How does a small protein hold on to a surface that is mostly grease? The target is a bacterial transferase hexapeptide repeat protein from Bacteroidota, and the site lies mainly on its helices. Leucines and aromatic rings dominate: Tyr9, Phe12, Phe25, Phe29, Trp32. Among them sit a few positive charges, such as Arg28 and Lys43, and a glycine-rich stretch around Leu36 where backbone polar groups can be reached. A binder has to cover the grease without leaving polar groups stranded. Every structure and outcome here is computed, not measured: binding effects are judged in silico, by how a model scores the interface.

The target's sequence: MKHKLLLLYSWFVRTLLIWLPDVPFIMRFRGWLYGLGMKSCGKNFQVAHSASLQGVENFIVGRNAYLANQVIVLASTIVHIEDEVMIAPNSVLVTGNHTLHNGTFRYASAPASSICLRKGAWVAANCTVLAGAILPEGSVLSANSCLHSMKDEMKMQKYSVYGGNPARFIKSIL

The starting binder, a 63-residue minibinder: DDDDDDDDDALRRFIYPIAILAAKIYKANGLMSESMKQYFMDGAETFNFPPDEKAELRRVMNS

A model of the two together, with the target as the first chain:
Amino acid sequence: MKHKLLLLYSWFVRTLLIWLPDVPFIMRFRGWLYGLGMKSCGKNFQVAHSASLQGVENFIVGRNAYLANQVIVLASTIVHIEDEVMIAPNSVLVTGNHTLHNGTFRYASAPASSICLRKGAWVAANCTVLAGAILPEGSVLSANSCLHSMKDEMKMQKYSVYGGNPARFIKSIL
Amino acid sequence: DDDDDDDDDALRRFIYPIAILAAKIYKANGLMSESMKQYFMDGAETFNFPPDEKAELRRVMNS
């Protein structure tokens, strides 16, 4: 029941404020309203009008986070968006997955896995971030990339550029 | 510096009643934890609520 009520709440926030422009004051108000339903939410969370956030009870959002237009976050488990994370337009975060059951994927799901975007990370435009993914501190997921959960990446380098599908380390920014 | 555009007192006046209503709902449903009280006050600071509006919000949260 709590989950269904917060889905309705998130829909109301988006629907009632969709008509308001994305000036910083209004983006912070939208973020603040979403944050009322979140597990925790820091100051100055900014959300663009066309972003779609579902499962806000699973969001842990830091200070000064920024979600641009057409960002979609589907949180069936924890989504951790740390301080000063930026998610650029048209990017999608999904913690869930589907499995084959009776010949289709429609009704069966694998267990959800959390997503963590570390402090200062940047998800560039038109990216996909999948269940279990981690984007390291100060690092960039290059435009049009798909970041997977990777069991064998024992060390994800901070302050680095990642890209591709599946996303791989490209270079250090430092 | 994202804050330079936040001078609109008309928008703040629109936000205040919403904040009060939300605080009343949270209080009435037993959801007003200490961390939630801080979140409401963080909002009041972000939206430049004057002292009398901050005081009323605090009174509602503690009622």

This binder places two helices on the site. In the first, Leu11 and Ile15 lie against the target's Phe25, and Tyr26 reaches Leu36. In the second, Tyr39, Phe40 and Phe47 gather around Trp32, while Asp42 pairs with Lys43. This is the first working design.

Start in helix 1. Would the binder bind better or worse after Ile15 to Met? Worse, by the model's prediction. Ile15 sits against the target's Phe25 and Phe29. With methionine the model settles on no pose worth trusting, so the new contacts can't be read. Perhaps the longer, more flexible side chain fills this spot less well than the compact, branched one. Ile15 stays.

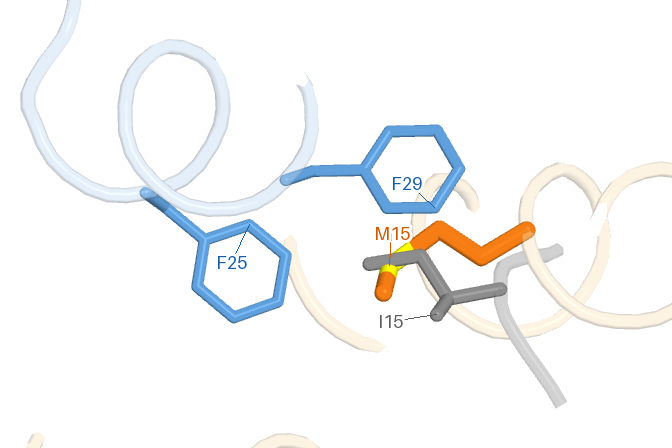
Close-up of Ile15 to Met, with the old side chain in gray, the new one in orange and the target's Phe25 and Phe29 in blue. These views use one predicted model apiece and draw its polar contacts as dashes; the text goes by what most predictions agree on, which may be fewer bonds.

Now take two mutations at once, Asp2 to Phe in the leading loop and Asp42 to Leu in helix 2. Is binding to the target diminished in this mutant? Yes, and the predicted drop is large. Asp2 has no lasting contact with the target, but Asp42 forms a salt bridge with the target's Lys43. Leucine has no charge to offer that lysine, which may be part of the trouble. No dependable pose comes back, though, and the pair can't be separated. The working design is unchanged.

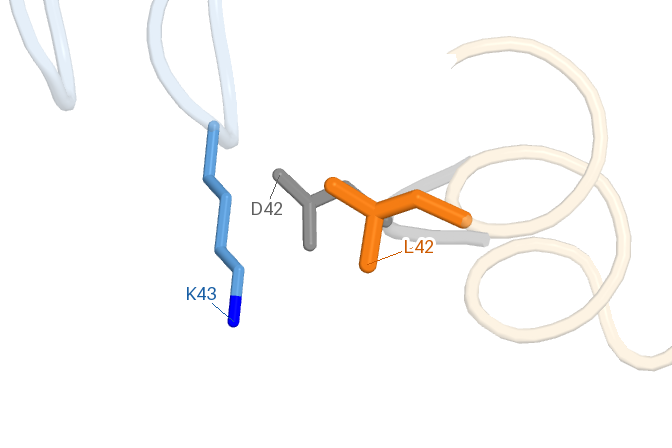
Close-up of Asp42 to Leu, with the target's Lys43.

Tell me whether Tyr39 to Phe together with Thr46 to Ala, both in helix 2, affects how the binder binds the target. It seems to: predicted binding weakens greatly. Tyr39 lies over the target's Trp32, Gly35, Leu36 and Cys41, and its side chain hydrogen-bonds to the backbone of Trp32. Thr46 touches Arg28. Phenylalanine keeps the ring but loses the hydroxyl, so that side-chain hydrogen bond can no longer form, a plausible cost. Still, the model gives no reliable pose, and Thr46 changes too. Both original residues remain.

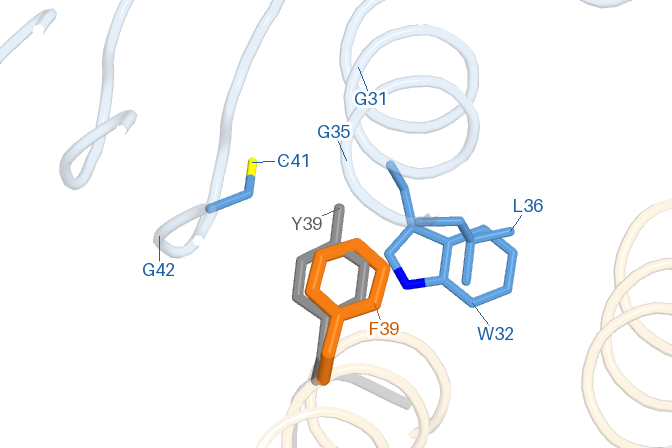
Close-up of Tyr39 to Phe, with the target's Gly31, Trp32, Gly35, Leu36, Cys41 and Gly42.

What about the acidic start of helix 1? Rate Asp6 to Phe as positive, negative, or null for affinity. Null, most likely, as the model sees it. Aspartate has no steady contact here, whereas phenylalanine lies against the target's Val23 and Ile26. New greasy contact should help in principle, yet the prediction hardly moves; perhaps this edge of the interface counts for little. Asp6 is kept.

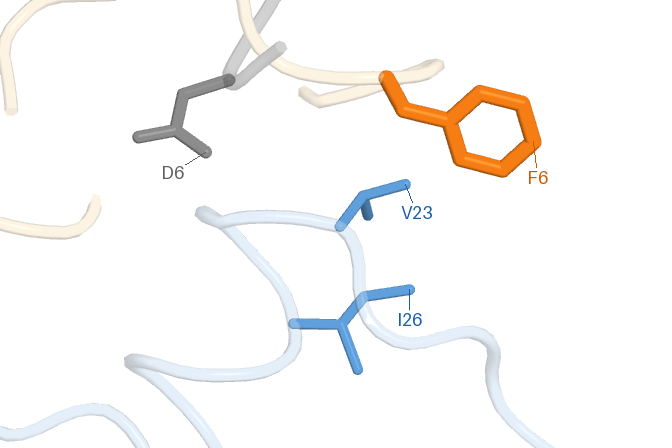
Close-up of Asp6 to Phe, the old binder laid onto the new pose, with the target's Val23 and Ile26.

Is Leu11 to Val, one mutation in helix 1, expected to be affinity-enhancing or affinity-reducing? Expected to be reducing. Leu11 touches the target's Phe25 and Ile26; valine keeps Phe25 and loses Ile26. The likely reason is size: valine is shorter and covers less of the greasy surface. The working design keeps its leucine.

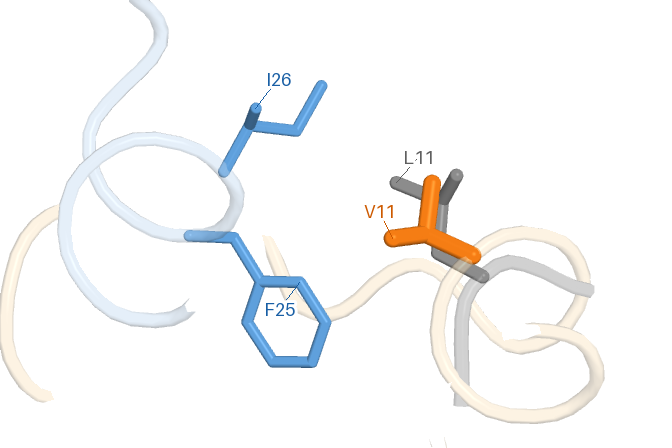
Close-up of Leu11 to Val, with the target's Phe25 and Ile26.

Return to position 6, this time with a charge reversal. Say whether Asp6 to Arg raises binding. It doesn't; predicted binding is flat. Neither the aspartate nor the arginine makes a steady contact with the target. That fits the idea of a position at the margin, where even a swapped charge goes almost unnoticed. Asp6 stays once more.

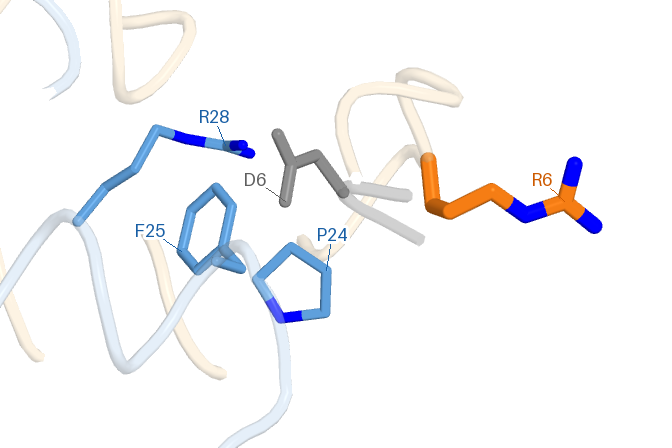
Close-up of Asp6 to Arg, with the target's Pro24, Phe25 and Arg28.

Near the end of helix 2, Phe47 meets four target residues: Phe25, Arg28, Phe29 and Trp32. Would the binder bind better or worse after Phe47 to Ile? Far worse, the model predicts. Isoleucine is greasy too, but it has no flat ring to set among those aromatic side chains, and that may be what is missed. The pose is too uncertain to show what isoleucine does instead. Phe47 remains.

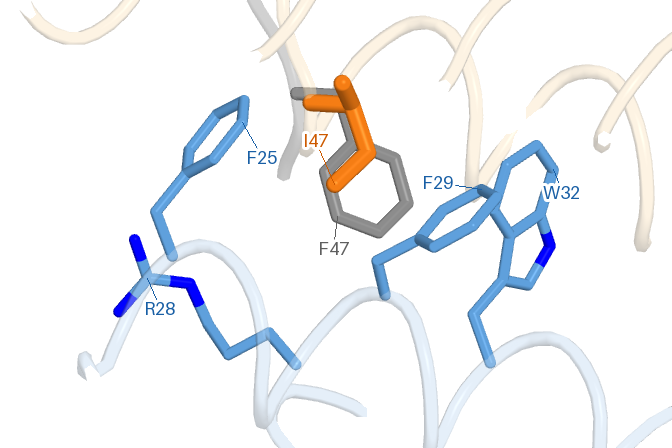
Close-up of Phe47 to Ile, with the target's Phe25, Arg28, Phe29 and Trp32.

Consider a double mutant, Tyr26 to Phe in helix 1 with Met36 to Lys in helix 2. Is binding to the target diminished? No; it is predicted to be greatly enhanced, and both mutations enter the working design. Tyr26 hydrogen-bonds to the backbone of the target's Leu36 and touches its side chain. Phe26 gives up that bond and lies against Leu6, Tyr9, Leu36 and Gly37. Met36 has only a marginal contact with Leu36, whereas Lys36 hydrogen-bonds to the backbone of Leu36 and Met38. One reading is that the polar task passes to lysine while the ring settles into grease.

The whole pose shifts as well. Phe14 gains Leu20, Ala19 gains Trp32 and Leu21 gains Phe12, while Asp42 loses its salt bridge with Lys43. The gain belongs to the pair, and neither mutation can claim it alone.

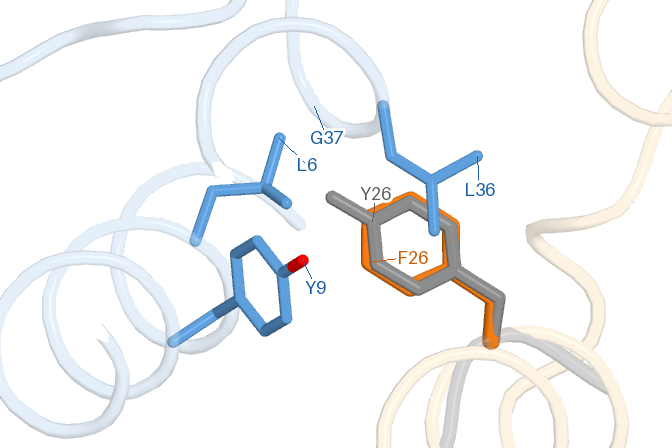
Close-up of Tyr26 to Phe, the old binder laid onto the new pose, with the target's Leu6, Tyr9, Leu36 and Gly37.

On this new background, tell me whether Leu11 to Ile with Ala19 to Asp, both in helix 1, affects how the binder binds the target. It seems to: predicted binding weakens severely. Ile11 keeps Phe25 and Ile26, and Asp19 still touches Trp32 as alanine does. Elsewhere Ala22 loses Tyr9, and Phe26 loses Leu6 and Gly37. A negative charge set against a greasy surface is a reasonable suspect, but two mutations are in play. Neither is adopted.

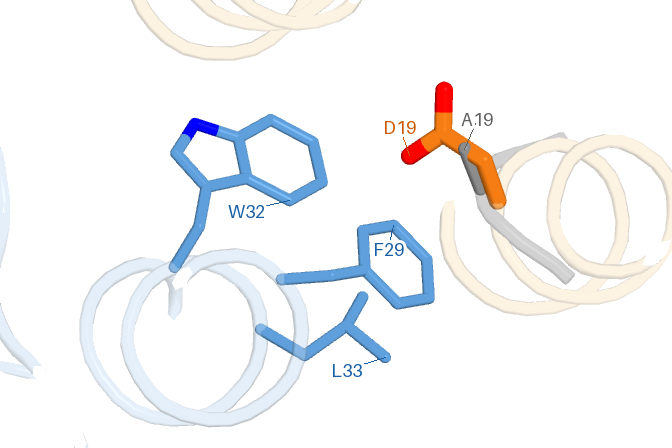
Close-up of Ala19 to Asp, with the target's Phe29, Trp32 and Leu33.

Rate Ile25 to Ser with Tyr39 to Leu as positive, negative, or null for affinity. Strongly negative, most likely. In helix 1, Ile25 touches the target's Phe12, and serine makes no steady contact. In helix 2, Leu39 loses the tyrosine's packing and its side-chain hydrogen bond, though its own backbone now bonds to Trp32. Both changes remove greasy contact, which probably hurts, but the shares can't be divided. The working design stands.

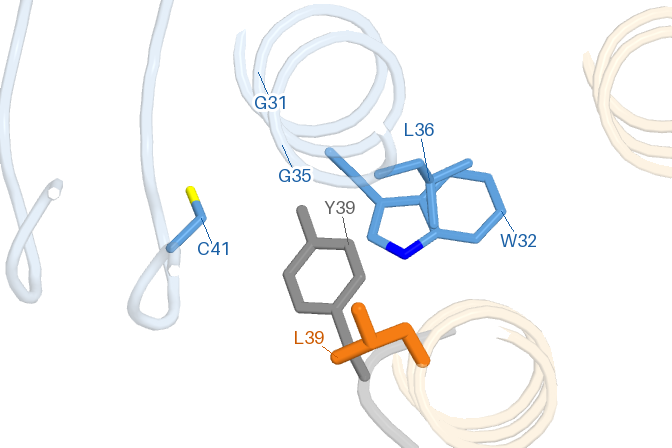
Close-up of Tyr39 to Leu, with the target's Gly31, Trp32, Gly35, Leu36 and Cys41.

Now Leu11 to Ile alone. Is it expected to be affinity-enhancing or affinity-reducing? Expected to be neither. Isoleucine touches the same Phe25 and Ile26 as leucine, and the two are equal in size and greasiness, which probably explains the tie. It also casts light on the earlier pair: if this half is harmless, suspicion falls on Asp19. Leu11 is retained.

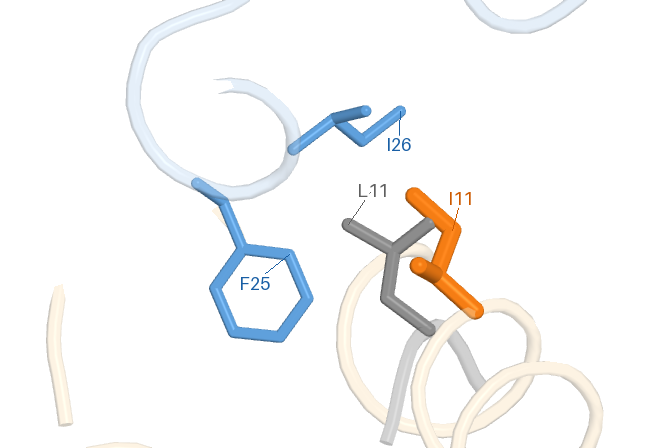
Close-up of Leu11 to Ile, with the target's Phe25 and Ile26.

Say whether Ala22 to Val, further along helix 1, raises binding. It doesn't; the prediction is level. Ala22 rests on the target's Tyr9, and valine adds Leu33. Meanwhile Phe26 loses its contact with Leu6, so the gain and the loss may roughly cancel. Alanine stays.

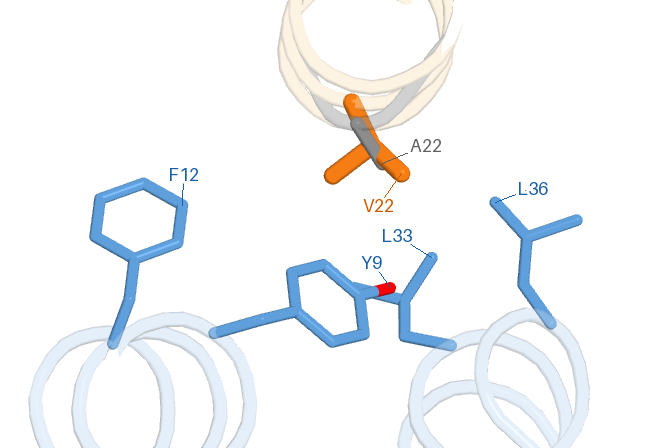
Close-up of Ala22 to Val, with the target's Tyr9, Phe12, Leu33 and Leu36.

In helix 2, Phe40 sits against the target's Trp32, Leu33 and Leu36. Would the binder bind better or worse after Phe40 to Met? Better, by prediction, and Met40 joins the working design. Yet methionine keeps only Trp32 and Leu36, and nearby Ala44 loses Trp32. The contacts therefore don't explain the gain.

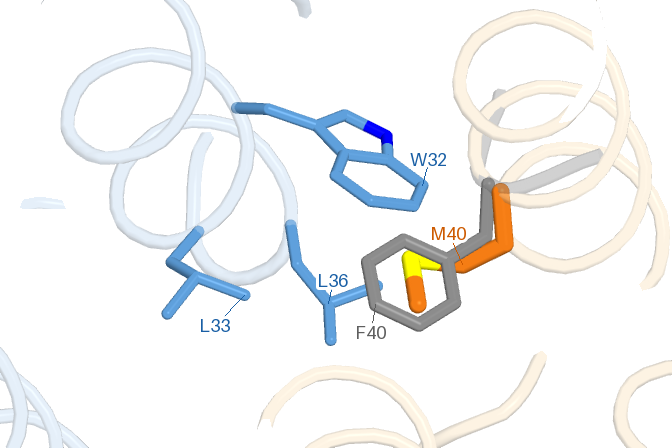
Close-up of Phe40 to Met, with the target's Trp32, Leu33 and Leu36.

Next, Tyr39 to His, with Met40 to Phe undoing the last step. Is binding diminished in this mutant? Yes, and heavily, the model predicts. His39 makes more hydrogen bonds to Trp32 than tyrosine does, but loses Cys41. Phe26 also loses Leu6, and Phe49 loses Trp32. Restoring Phe40 should cost something by itself; the size of the drop hints that histidine, smaller and more polar than tyrosine, adds to it. Tyr39 and Met40 remain.

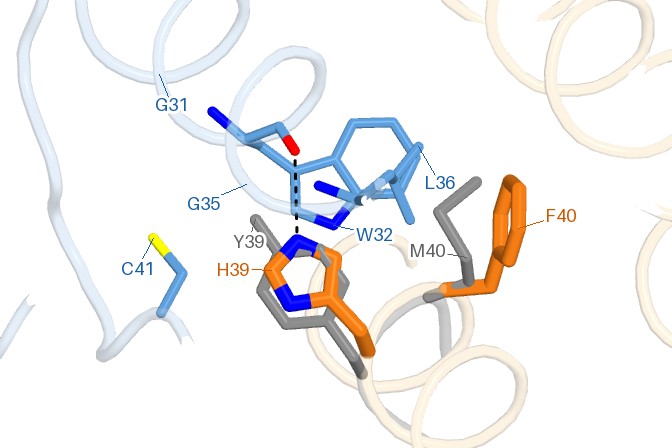
Close-up of Tyr39 to His and Met40 to Phe, with the target's Gly31, Trp32, Gly35, Leu36 and Cys41.

Tell me whether Asp4 to Ser, in the leading loop, with Ile18 to Thr, in helix 1, affects how the binder binds the target. It doesn't appear to, in the model's estimate. Position 4 has no steady contact either way. Ile18 touches Leu16 and Phe29, and the smaller threonine keeps only Phe29. Phe14, however, picks up Leu16, Leu17 and Phe29, which may make up the difference. Neither mutation is carried forward.

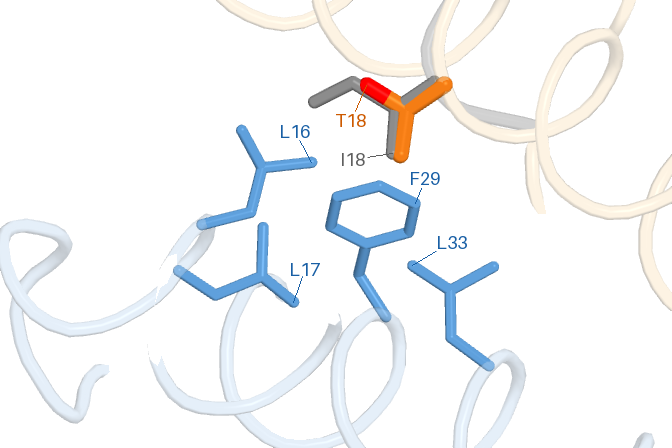
Close-up of Ile18 to Thr, with the target's Leu16, Leu17, Phe29 and Leu33.

Rate Ser35 to Ala, early in helix 2, as positive, negative, or null for affinity. Null, most likely. Neither side chain has a steady contact with the target, so the flat prediction is unsurprising. Ser35 stays.

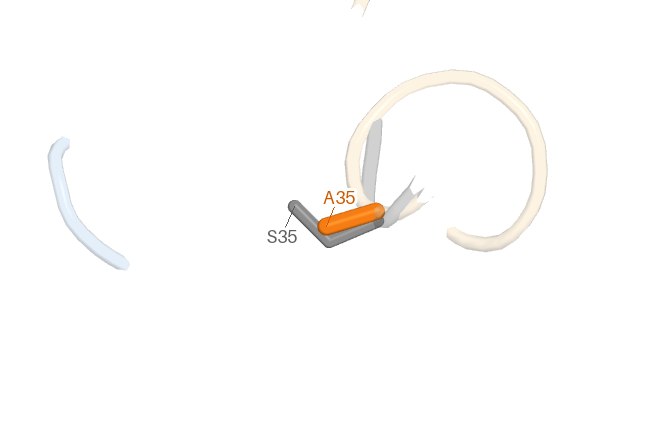
Close-up of Ser35 to Ala, with no target residue near enough to be drawn.

Are Leu21 to Phe and Ile25 to Phe, together in helix 1, expected to be affinity-enhancing or affinity-reducing? Expected to be neither. Phe21 adds Leu16 to its contact with Phe12, and Phe25 adds Leu8 and Tyr9 to the same residue. But Ile18 loses Leu16 and Leu31 loses Leu5, so the larger rings may simply trade one greasy contact for another. The working design keeps Leu21 and Ile25.

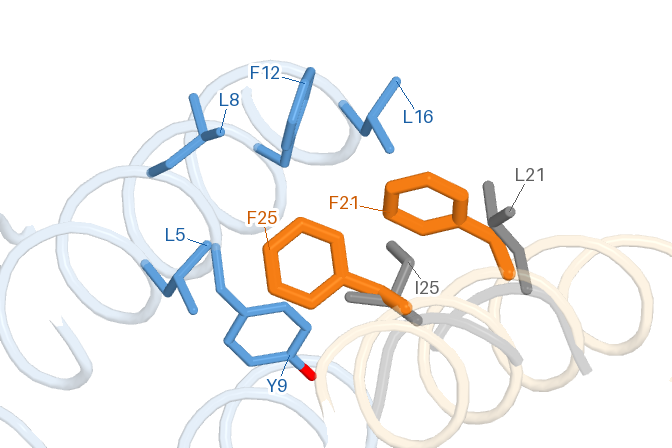
Close-up of Leu21 to Phe and Ile25 to Phe, with the target's Leu5, Leu8, Tyr9, Phe12 and Leu16.

Last, say whether Tyr39 to Arg raises binding. It doesn't; it lowers it, by a wide margin in the prediction. Arg39 hydrogen-bonds to the backbone of Gly35, Met38 and Lys39, but its packing on Trp32, Gly35, Leu36 and Cys41 is gone. Lys36 also loses its packing on Leu36 and its bond to Met38. New polar contacts apparently don't repay the lost aromatic one. Tyr39 holds its place.

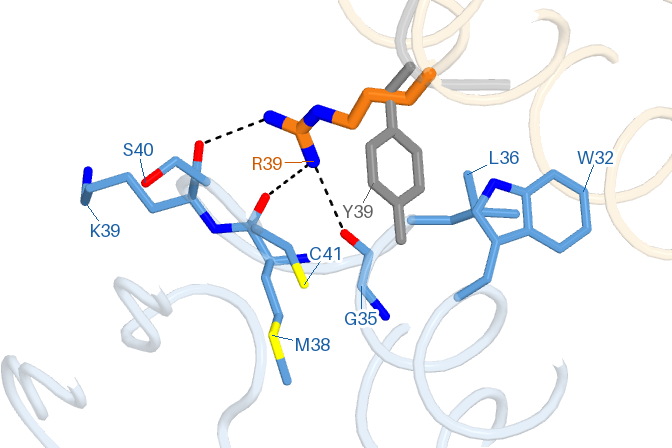
Close-up of Tyr39 to Arg, with the target's Trp32, Gly35, Leu36, Met38, Lys39, Ser40 and Cys41.

So the best design overall carries three mutations, Tyr26 to Phe, Met36 to Lys and Phe40 to Met, and is predicted to bind far better than the starting binder.

The final sequence: DDDDDDDDDALRRFIYPIAILAAKIFKANGLMSESKKQYMMDGAETFNFPPDEKAELRRVMNS

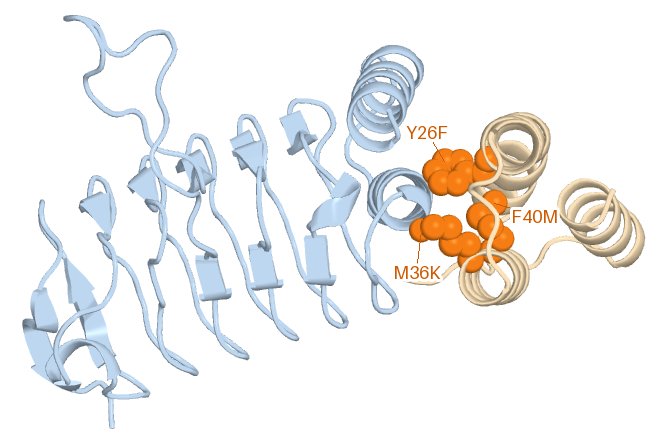
The whole final complex, with the target in pale blue, the binder in pale orange and the side chains that differ from the start as orange spheres.

What, then, does this target want from a binder? The predictions favor greasy side chains of the right size along helix 1: leucine or isoleucine at 11 rather than valine, and isoleucine at 15 rather than methionine. Position 26 does well as phenylalanine when position 36 is lysine, a pairing tested only together. In helix 2, they favor phenylalanine over isoleucine at 47 and methionine over phenylalanine at 40.

Position 39 asks for tyrosine, ring and hydroxyl both. Arginine fails there alone; phenylalanine, leucine and histidine fail in company, so their separate costs are less certain. Aspartate at 19 is best avoided, since its partner mutation looks harmless alone, and serine at 25 is suspect. The salt bridge from Asp42 seems dispensable, as the best design does without it. Positions 6 and 35 tolerate what was tried, and offer little to gain.